# Editing a minibinder against a bacterial deaminase-reductase domain

The surface that the binder covered was a patch of short helices, loops and a little strand, where leucines and threonines lay among positively charged side chains. It belonged to a Microbacteriaceae protein containing a bacterial bifunctional deaminase-reductase C-terminal domain.

Target sequence: MPEVLSLIGDPLITASMVVDDAGSHIGPDGTSKSLGGESDLELLMLFRKRAGTVLTTGLTARSENYRLPSSSALAILTRLAIETLPEQLRVEQVRLIGNEIILTPDEAIQELMTSSPTPIHIEFGPTALTETLRSRTDVRAFISSEYESGATAFISKWNLLQVGAFRFKNLYVTEVSGRV

Starting minibinder, 68 residues: MSLEALFEQNPKAAEDFANLFIKHGLLLPEVEKSFSFKDLAAYAKEVIEEVDGDRIEEIIEEFKELVQ

A model of the two together, with the target as the first chain:
């Protein structure tokens, strides 16, 4: 626990995603919920605990039936209005980004940093994550898997670089960066 | 014709489209109940832009078969 926090240090922007043995964030149920199990949830809570804001997409929030983080604000990059969110998210504490103007991941991050300069933890799918990593150099991104092959497959598919790795319980956690 | 206009003219197609997203884990039934046809069309566009191309191609082919 403290060892993981020491490894990630104090970056302003972190990102995480869990994948299966083939590098897919889509489990047997069509969501990421079955990937990484209890260990993934524990790792996610460590990332969220140091963040002031969790940033995700409308697809992730709606398809994963997101709940409000216990220790962080929630921002959602989506073009749809708040009444289209899961019922538990239809509260003023949830910030919608891009609901009037379509924004890129980078533009959404800039808006958050301008209005609230606290650490951000990003919980995107692979398309939005890789776009983020290609547009910014200040994001520390971590791919976790129960399988050593998971991050390797993910890196290959999305043309990323491995910059570090560690173990968290039964998870192989790999830090990735975009090719510059 | 826009996807919203298609759904307005053919509510069955909208129902089939939403059910495909639900089948593939891209939308929950309890969330879909709050969608207008405009919301469903906007969501579809958001999903298509975010989802892996191989996965979205599969979903599109399934939809084409349903509406034939």

All the complexes here were computer models, and the outcomes were predicted from them, not measured. Each mutant was made from the best design so far, the template, and compared with it. Edited residues always belonged to the binder.

## 1. Phe35→Tyr + Glu49→His

We began with Phe35, a loop residue resting on the target's Thr84, and Glu49, which formed a salt bridge from helix 4 to the target's Arg79. The mutant underperformed badly in silico, and the template stayed. No reliable complex emerged. Losing the charge pair may have hurt, but so may the added hydroxyl.

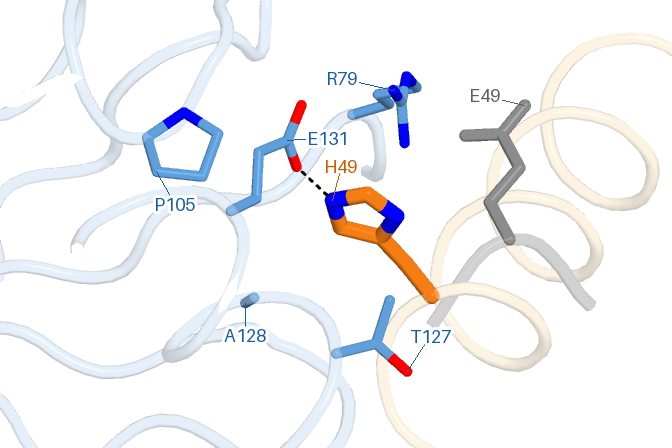
Glu49→His near the target's Arg79 and Thr127, with the old side chain in gray, the new one in orange and target residues in blue. Only one of the repeated predictions is pictured each time, with dashes for its possible hydrogen bonds; the discussion ignores those that don't recur across predictions.

## 2. Glu46→Leu

Glu46, on helix 4, made a salt bridge with the target's Arg62, packed against Thr78, and hydrogen-bonded to both Thr78 and the backbone of Arg79. By the score, the mutant was far inferior. Its placement on the target became uncertain, probably because leucine's hydrocarbon side chain could replace none of those polar bonds.

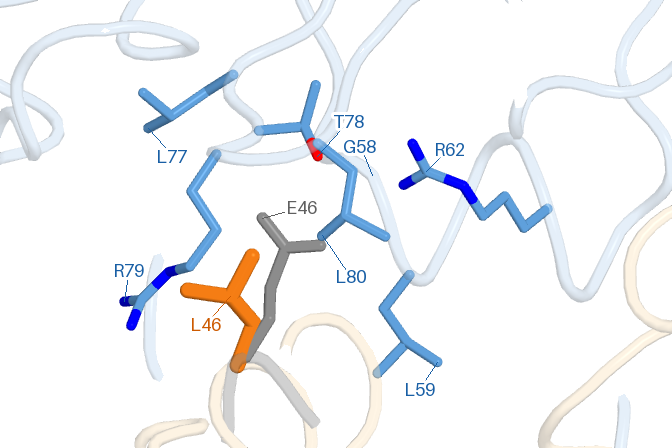
Glu46→Leu beside the target's Arg62, Thr78 and Arg79.

## 3. Glu50→Phe

One turn along, Glu50 hydrogen-bonded to the target's Thr57, lay against Thr57 and Leu59, and made a backbone hydrogen bond to Thr127. This mutant underperformed the template in silico. The binder settled into a different pose, with the phenylalanine against the target's Leu77, Pro105 and Ala128. The ring apparently found nonpolar company, but only by giving up the original arrangement.

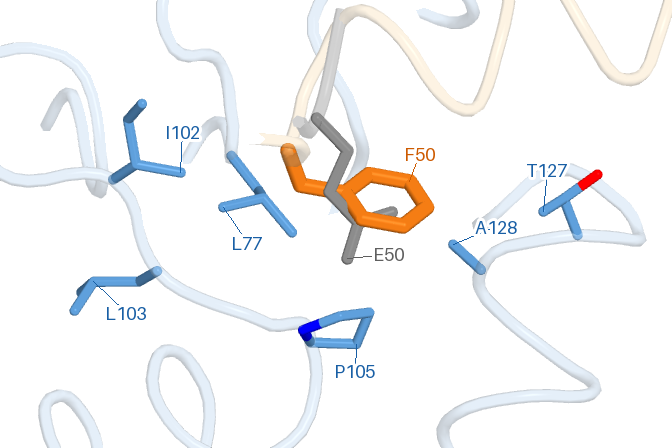
Glu50→Phe with the target's Leu77, Pro105 and Ala128, the old binder laid onto the new pose.

## 4. Asp39→Glu + Glu50→Phe

Here the same replacement of Glu50, the partner of the target's Thr57, Leu59 and Thr127, came with a lengthening of Asp39, which leaned from helix 4 on the target's Thr84. The pair was far inferior by the score and gave no trustworthy pose. Since phenylalanine alone had cost less, the longer acid probably added strain, at least in this combination.

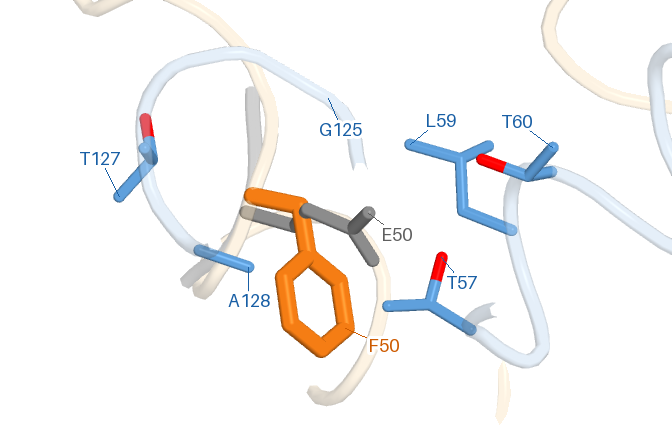
Glu50→Phe near the target's Thr57, Leu59 and Thr127.

## 5. Lys45→Glu + Val51→Ile

Lys45, on helix 4, lay against the target's Arg79, positive beside positive, while the loop residue Val51 grazed the target's Leu59 and Thr127. The mutant outperformed the template in silico and took its place. Glu45 now formed a salt bridge with Arg79, and Ile51 touched as lightly as valine had. Turning repulsion into attraction was a plausible explanation, though the two edits were not separated here.

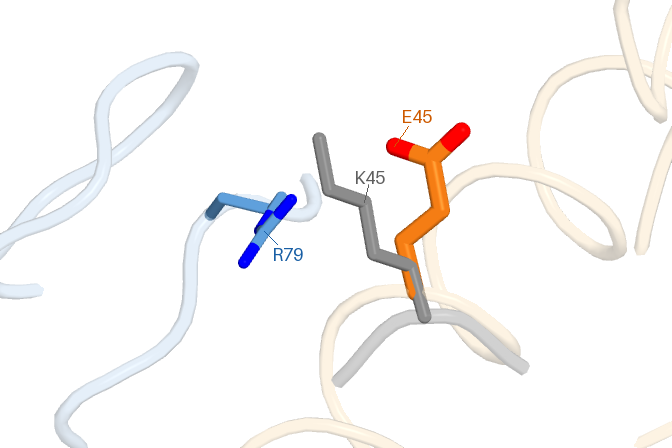
Lys45→Glu next to the target's Arg79.

## 6. Tyr43→Leu

Tyr43 extended from helix 4 to rest on the target's Leu59 and Arg62. The score put the mutant far below the template. Leucine only brushed those two and Leu80. New contacts elsewhere, including a salt bridge from the binder's Asp54 to the target's Lys157, did not compensate. A broad ring probably covered the leucine and arginine as a shorter, branched side chain could not.

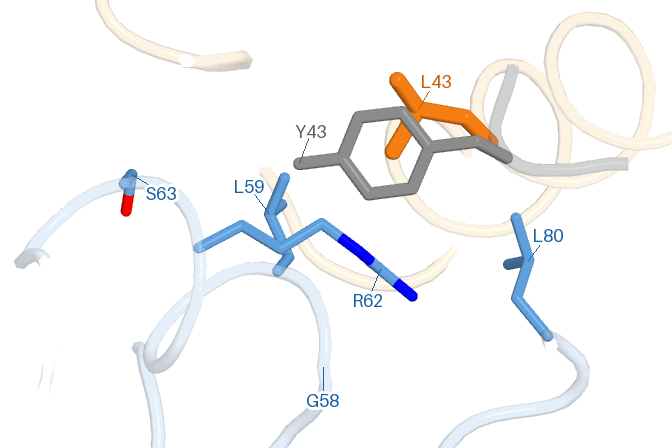
Tyr43→Leu among the target's Leu59, Arg62 and Leu80.

## 7. Val31→Gln

On helix 3, Val31 nestled against the target's Arg62 and Pro86. In silico, this mutant underperformed by a wide margin. Glutamine still lay on Arg62 and even hydrogen-bonded to its backbone, but the Pro86 contact was gone. A compact nonpolar fit seemed to be worth more here than an extra hydrogen bond.

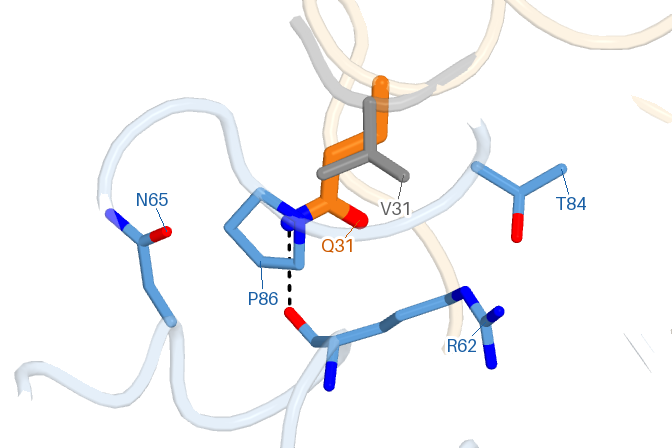
Val31→Gln near the target's Arg62 and Pro86.

## 8. Glu49→Tyr + Glu50→Ser

These neighboring glutamates reached different parts of the target: Glu49 paired with Arg79, and Glu50 engaged Thr57, Leu59 and Thr127. The double mutant proved far inferior by the score, with no convincing docked arrangement. Tyrosine lacked the charge and serine the reach of glutamate, so either might have been responsible.

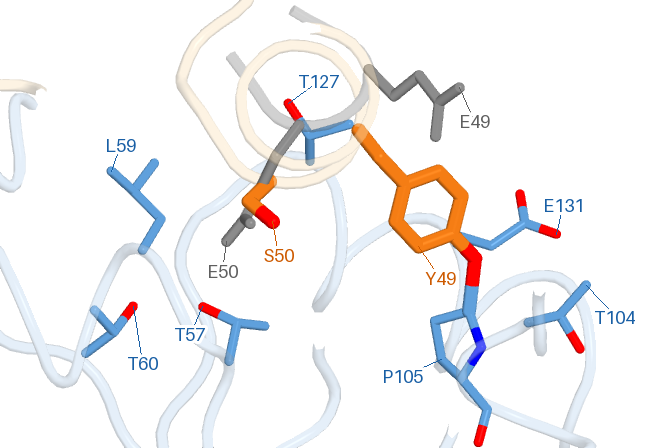
Glu49→Tyr + Glu50→Ser near the target's Thr57, Leu59, Pro105 and Thr127.

## 9. Glu50→Ala

Alanine cut Glu50, with its contacts to the target's Thr57, Leu59 and Thr127, back to a methyl group. The result was a large underperformance in silico. Packing on Leu59 and the backbone bond to Thr127 survived, but both contacts with Thr57 disappeared. Together with the phenylalanine and serine mutants, this suggested a need for a long polar side chain able to reach Thr57.

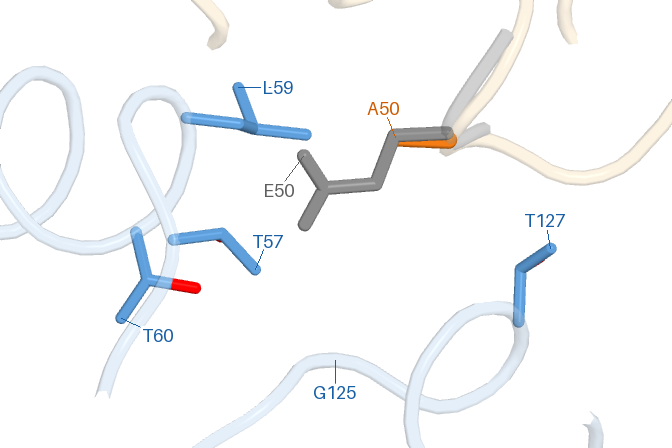
Glu50→Ala beside the target's Thr57, Leu59 and Thr127.

## 10. Glu30→Gln + Phe35→Lys

Glu30, on helix 3, only skimmed the target's Asn65, while Phe35 lay on the target's Thr84. By the score, this combination was greatly inferior, and the binder had no dependable position. It had lost a ring and become more positive near several target arginines; either could have mattered.

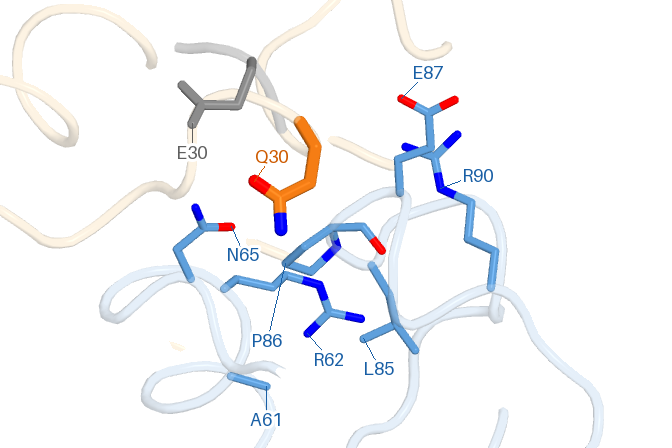
Glu30→Gln near the target's Arg62, Asn65 and Arg90.

## 11. Leu27→Arg + Arg55→Tyr

The loop residue Leu27 made glancing contact with the target's Ser63, and Arg55, on helix 5, packed against the target's Ile26. The mutant fell far short of the template in silico. Its pose was too uncertain to read contacts from, and the cost could not be assigned to either edit.

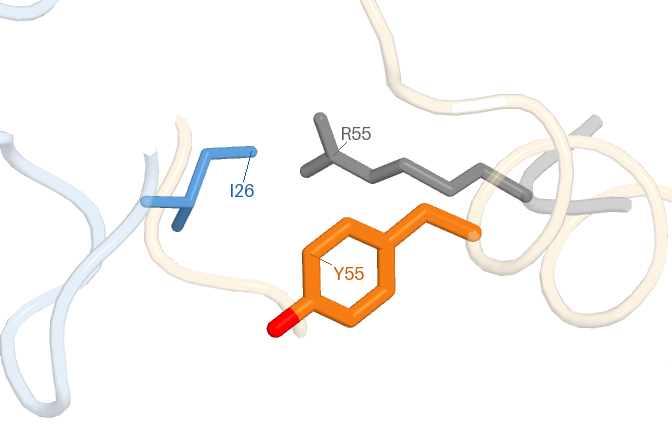
Arg55→Tyr next to the target's Ile26.

## 12. Ile56→Val

Ile56, also on helix 5, had no steady contact with the target. This mutant was superior by the score and became the template. Valine made no steady contact either, but the binder's Val47 now packed on the target's Leu59. Removing one methyl group may have let the helices settle differently, an indirect effect that the contacts could not establish.

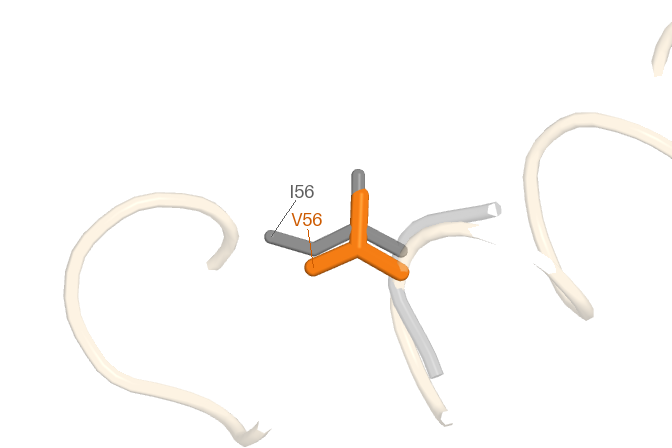
Ile56→Val, with no target residue close enough to be drawn.

## 13. Leu26→Pro

From its loop, the binder's Leu26 rested on the target's Leu59. The mutant heavily underperformed in silico, and no credible complex was found. Proline probably both withdrew the leucine-to-leucine packing and constrained the loop's backbone.

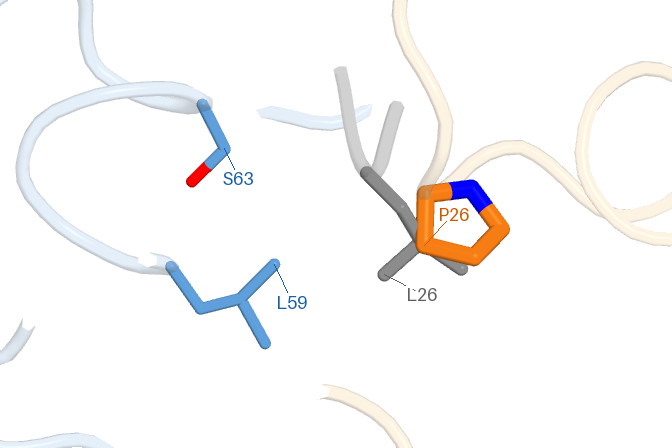
Leu26→Pro near the target's Leu59 and Ser63.

## 14. Ser34→Pro + Phe35→Tyr

Ser34, on helix 3, hydrogen-bonded to the backbone of the target's Glu83, and Phe35 in this template touched the target's Arg62 and Thr84. The score judged the pair far inferior. No pose could be relied on. Proline had no hydroxyl to offer and could have distorted the helix, but tyrosine, never tested alone, remained a suspect too.

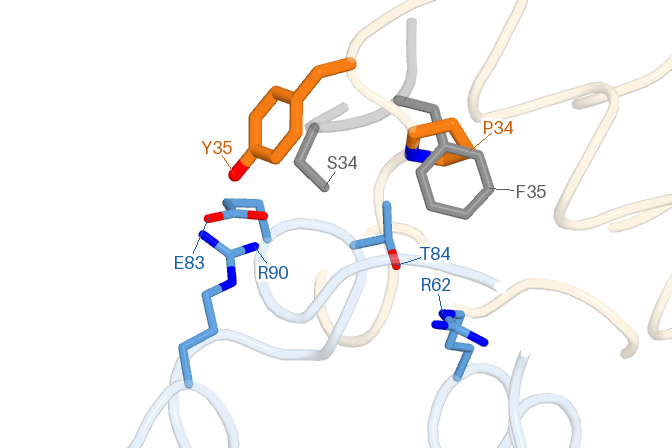
Ser34→Pro + Phe35→Tyr beside the target's Arg62, Glu83 and Thr84.

## 15. Gly25→Met + Arg55→Tyr

The loop residue Gly25 lay lightly against the target's Asp29, Gly30, Thr31 and Ser63, and Arg55 leaned on the target's Ile26. In silico, the mutant underperformed severely, leaving its placement unresolved. Methionine may have crowded a tight spot, although Arg55→Tyr had also been present in mutant 11.

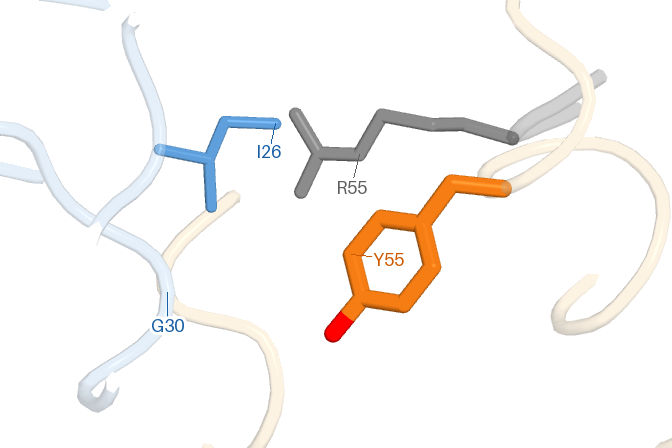
Arg55→Tyr near the target's Ile26 and Gly30.

## 16. Ala5→Glu + Leu28→Ile

Ala5, on helix 1, had no lasting contact with the target. Leu28, in a loop, packed on the target's Arg62, Ser63 and Asn65 and shared a backbone-to-backbone hydrogen bond with Arg62. The mutant outperformed the template in silico, so both edits were carried forward. Glu5 made no steady contact, and Ile28 kept only the packing on Asn65. The contacts did not explain the gain.

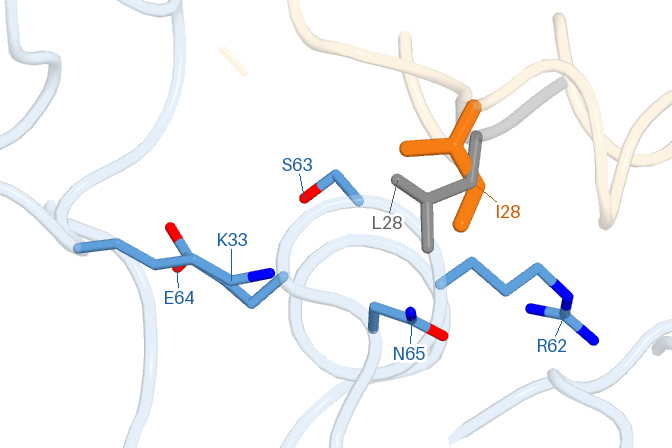
Leu28→Ile alongside the target's Arg62, Ser63 and Asn65.

## 17. Glu45→Tyr + Glu46→Leu

By now Glu45 only brushed the target's Arg79, whereas Glu46 retained its bonds to the target's Arg62, Thr78 and Arg79 backbone. This mutant was far inferior by the score and lacked a believable pose. Glu46→Leu had done the same alone on the starting design, so little could be learned about the tyrosine.

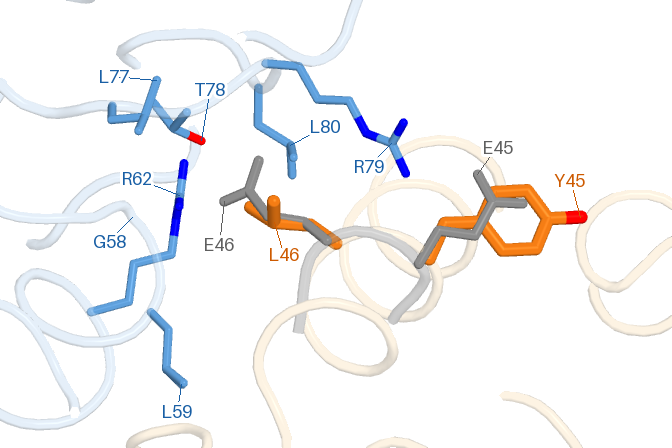
Glu45→Tyr + Glu46→Leu near the target's Arg62, Thr78 and Arg79.

## 18. Ile51→Thr

Ile51 sat in its loop at the fringe of the target's Leu59 and Thr127. The mutant underperformed in silico, and the template was kept. Threonine grazed the same residues, but the binder's Val47 lost its packing on Leu59. A larger nonpolar side chain at position 51 may have helped support that neighboring contact.

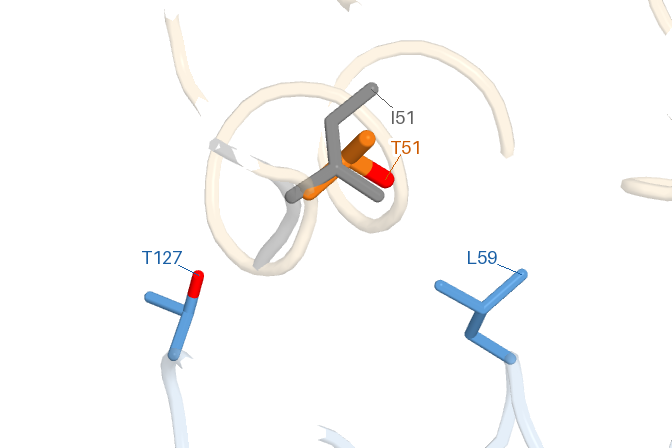
Ile51→Thr beside the target's Leu59 and Thr127.

## The final design and what the predictions favored

The best design was mutant 16, carrying Ala5→Glu + Leu28→Ile + Lys45→Glu + Val51→Ile + Ile56→Val. It was far superior to the start by the score, and its interface was predicted with confidence.

Final sequence: MSLEELFEQNPKAAEDFANLFIKHGLLIPEVEKSFSFKDLAAYAEEVIEEIDGDRVEEIIEEFKELVQ

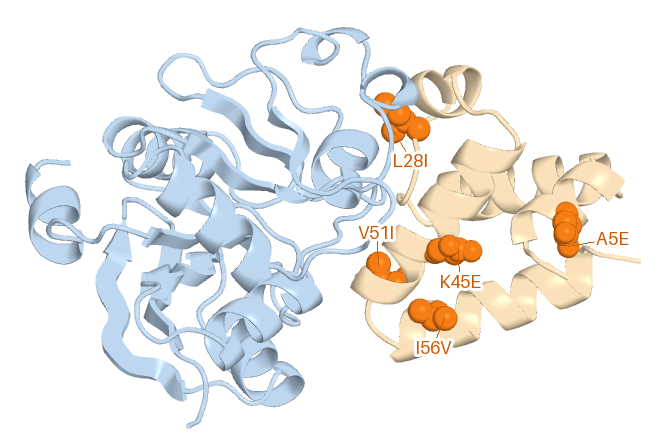
The whole final complex, with the target in pale blue, the binder in pale orange and side chains that differ from the start as orange spheres.

The predictions favored a binder whose helix 4 presented two glutamates: Glu46 for the target's Arg62, Thr78 and Arg79 backbone, and Glu50 for its Thr57. Around them they favored close packing, with a leucine at binder position 26 against the target's Leu59, an aromatic ring at 43 across Leu59 and Arg62, and a compact valine at 31 against Arg62 and Pro86. The binder's Val47 added to the cover on Leu59, with isoleucine preferred to threonine at nearby position 51.

The evidence was thinner at the edges. The binder's Ser34, Phe35 and Asp39 met the target's Glu83 and Thr84, and its Arg55 met Ile26, but these were changed only in pairs. Ala42 on the target's Leu80, and Asp52 against its Lys157 and Trp158, were never edited. An acid at binder position 45 seemed better suited than lysine to the target's Arg79, though its salt bridge did not persist.

The models argued against stripping the charge from either central glutamate, shrinking the ring at 43, making 31 long and polar, or putting proline at 26. The gains they predicted all came from leaving those anchors in place and adjusting the residues around and behind them.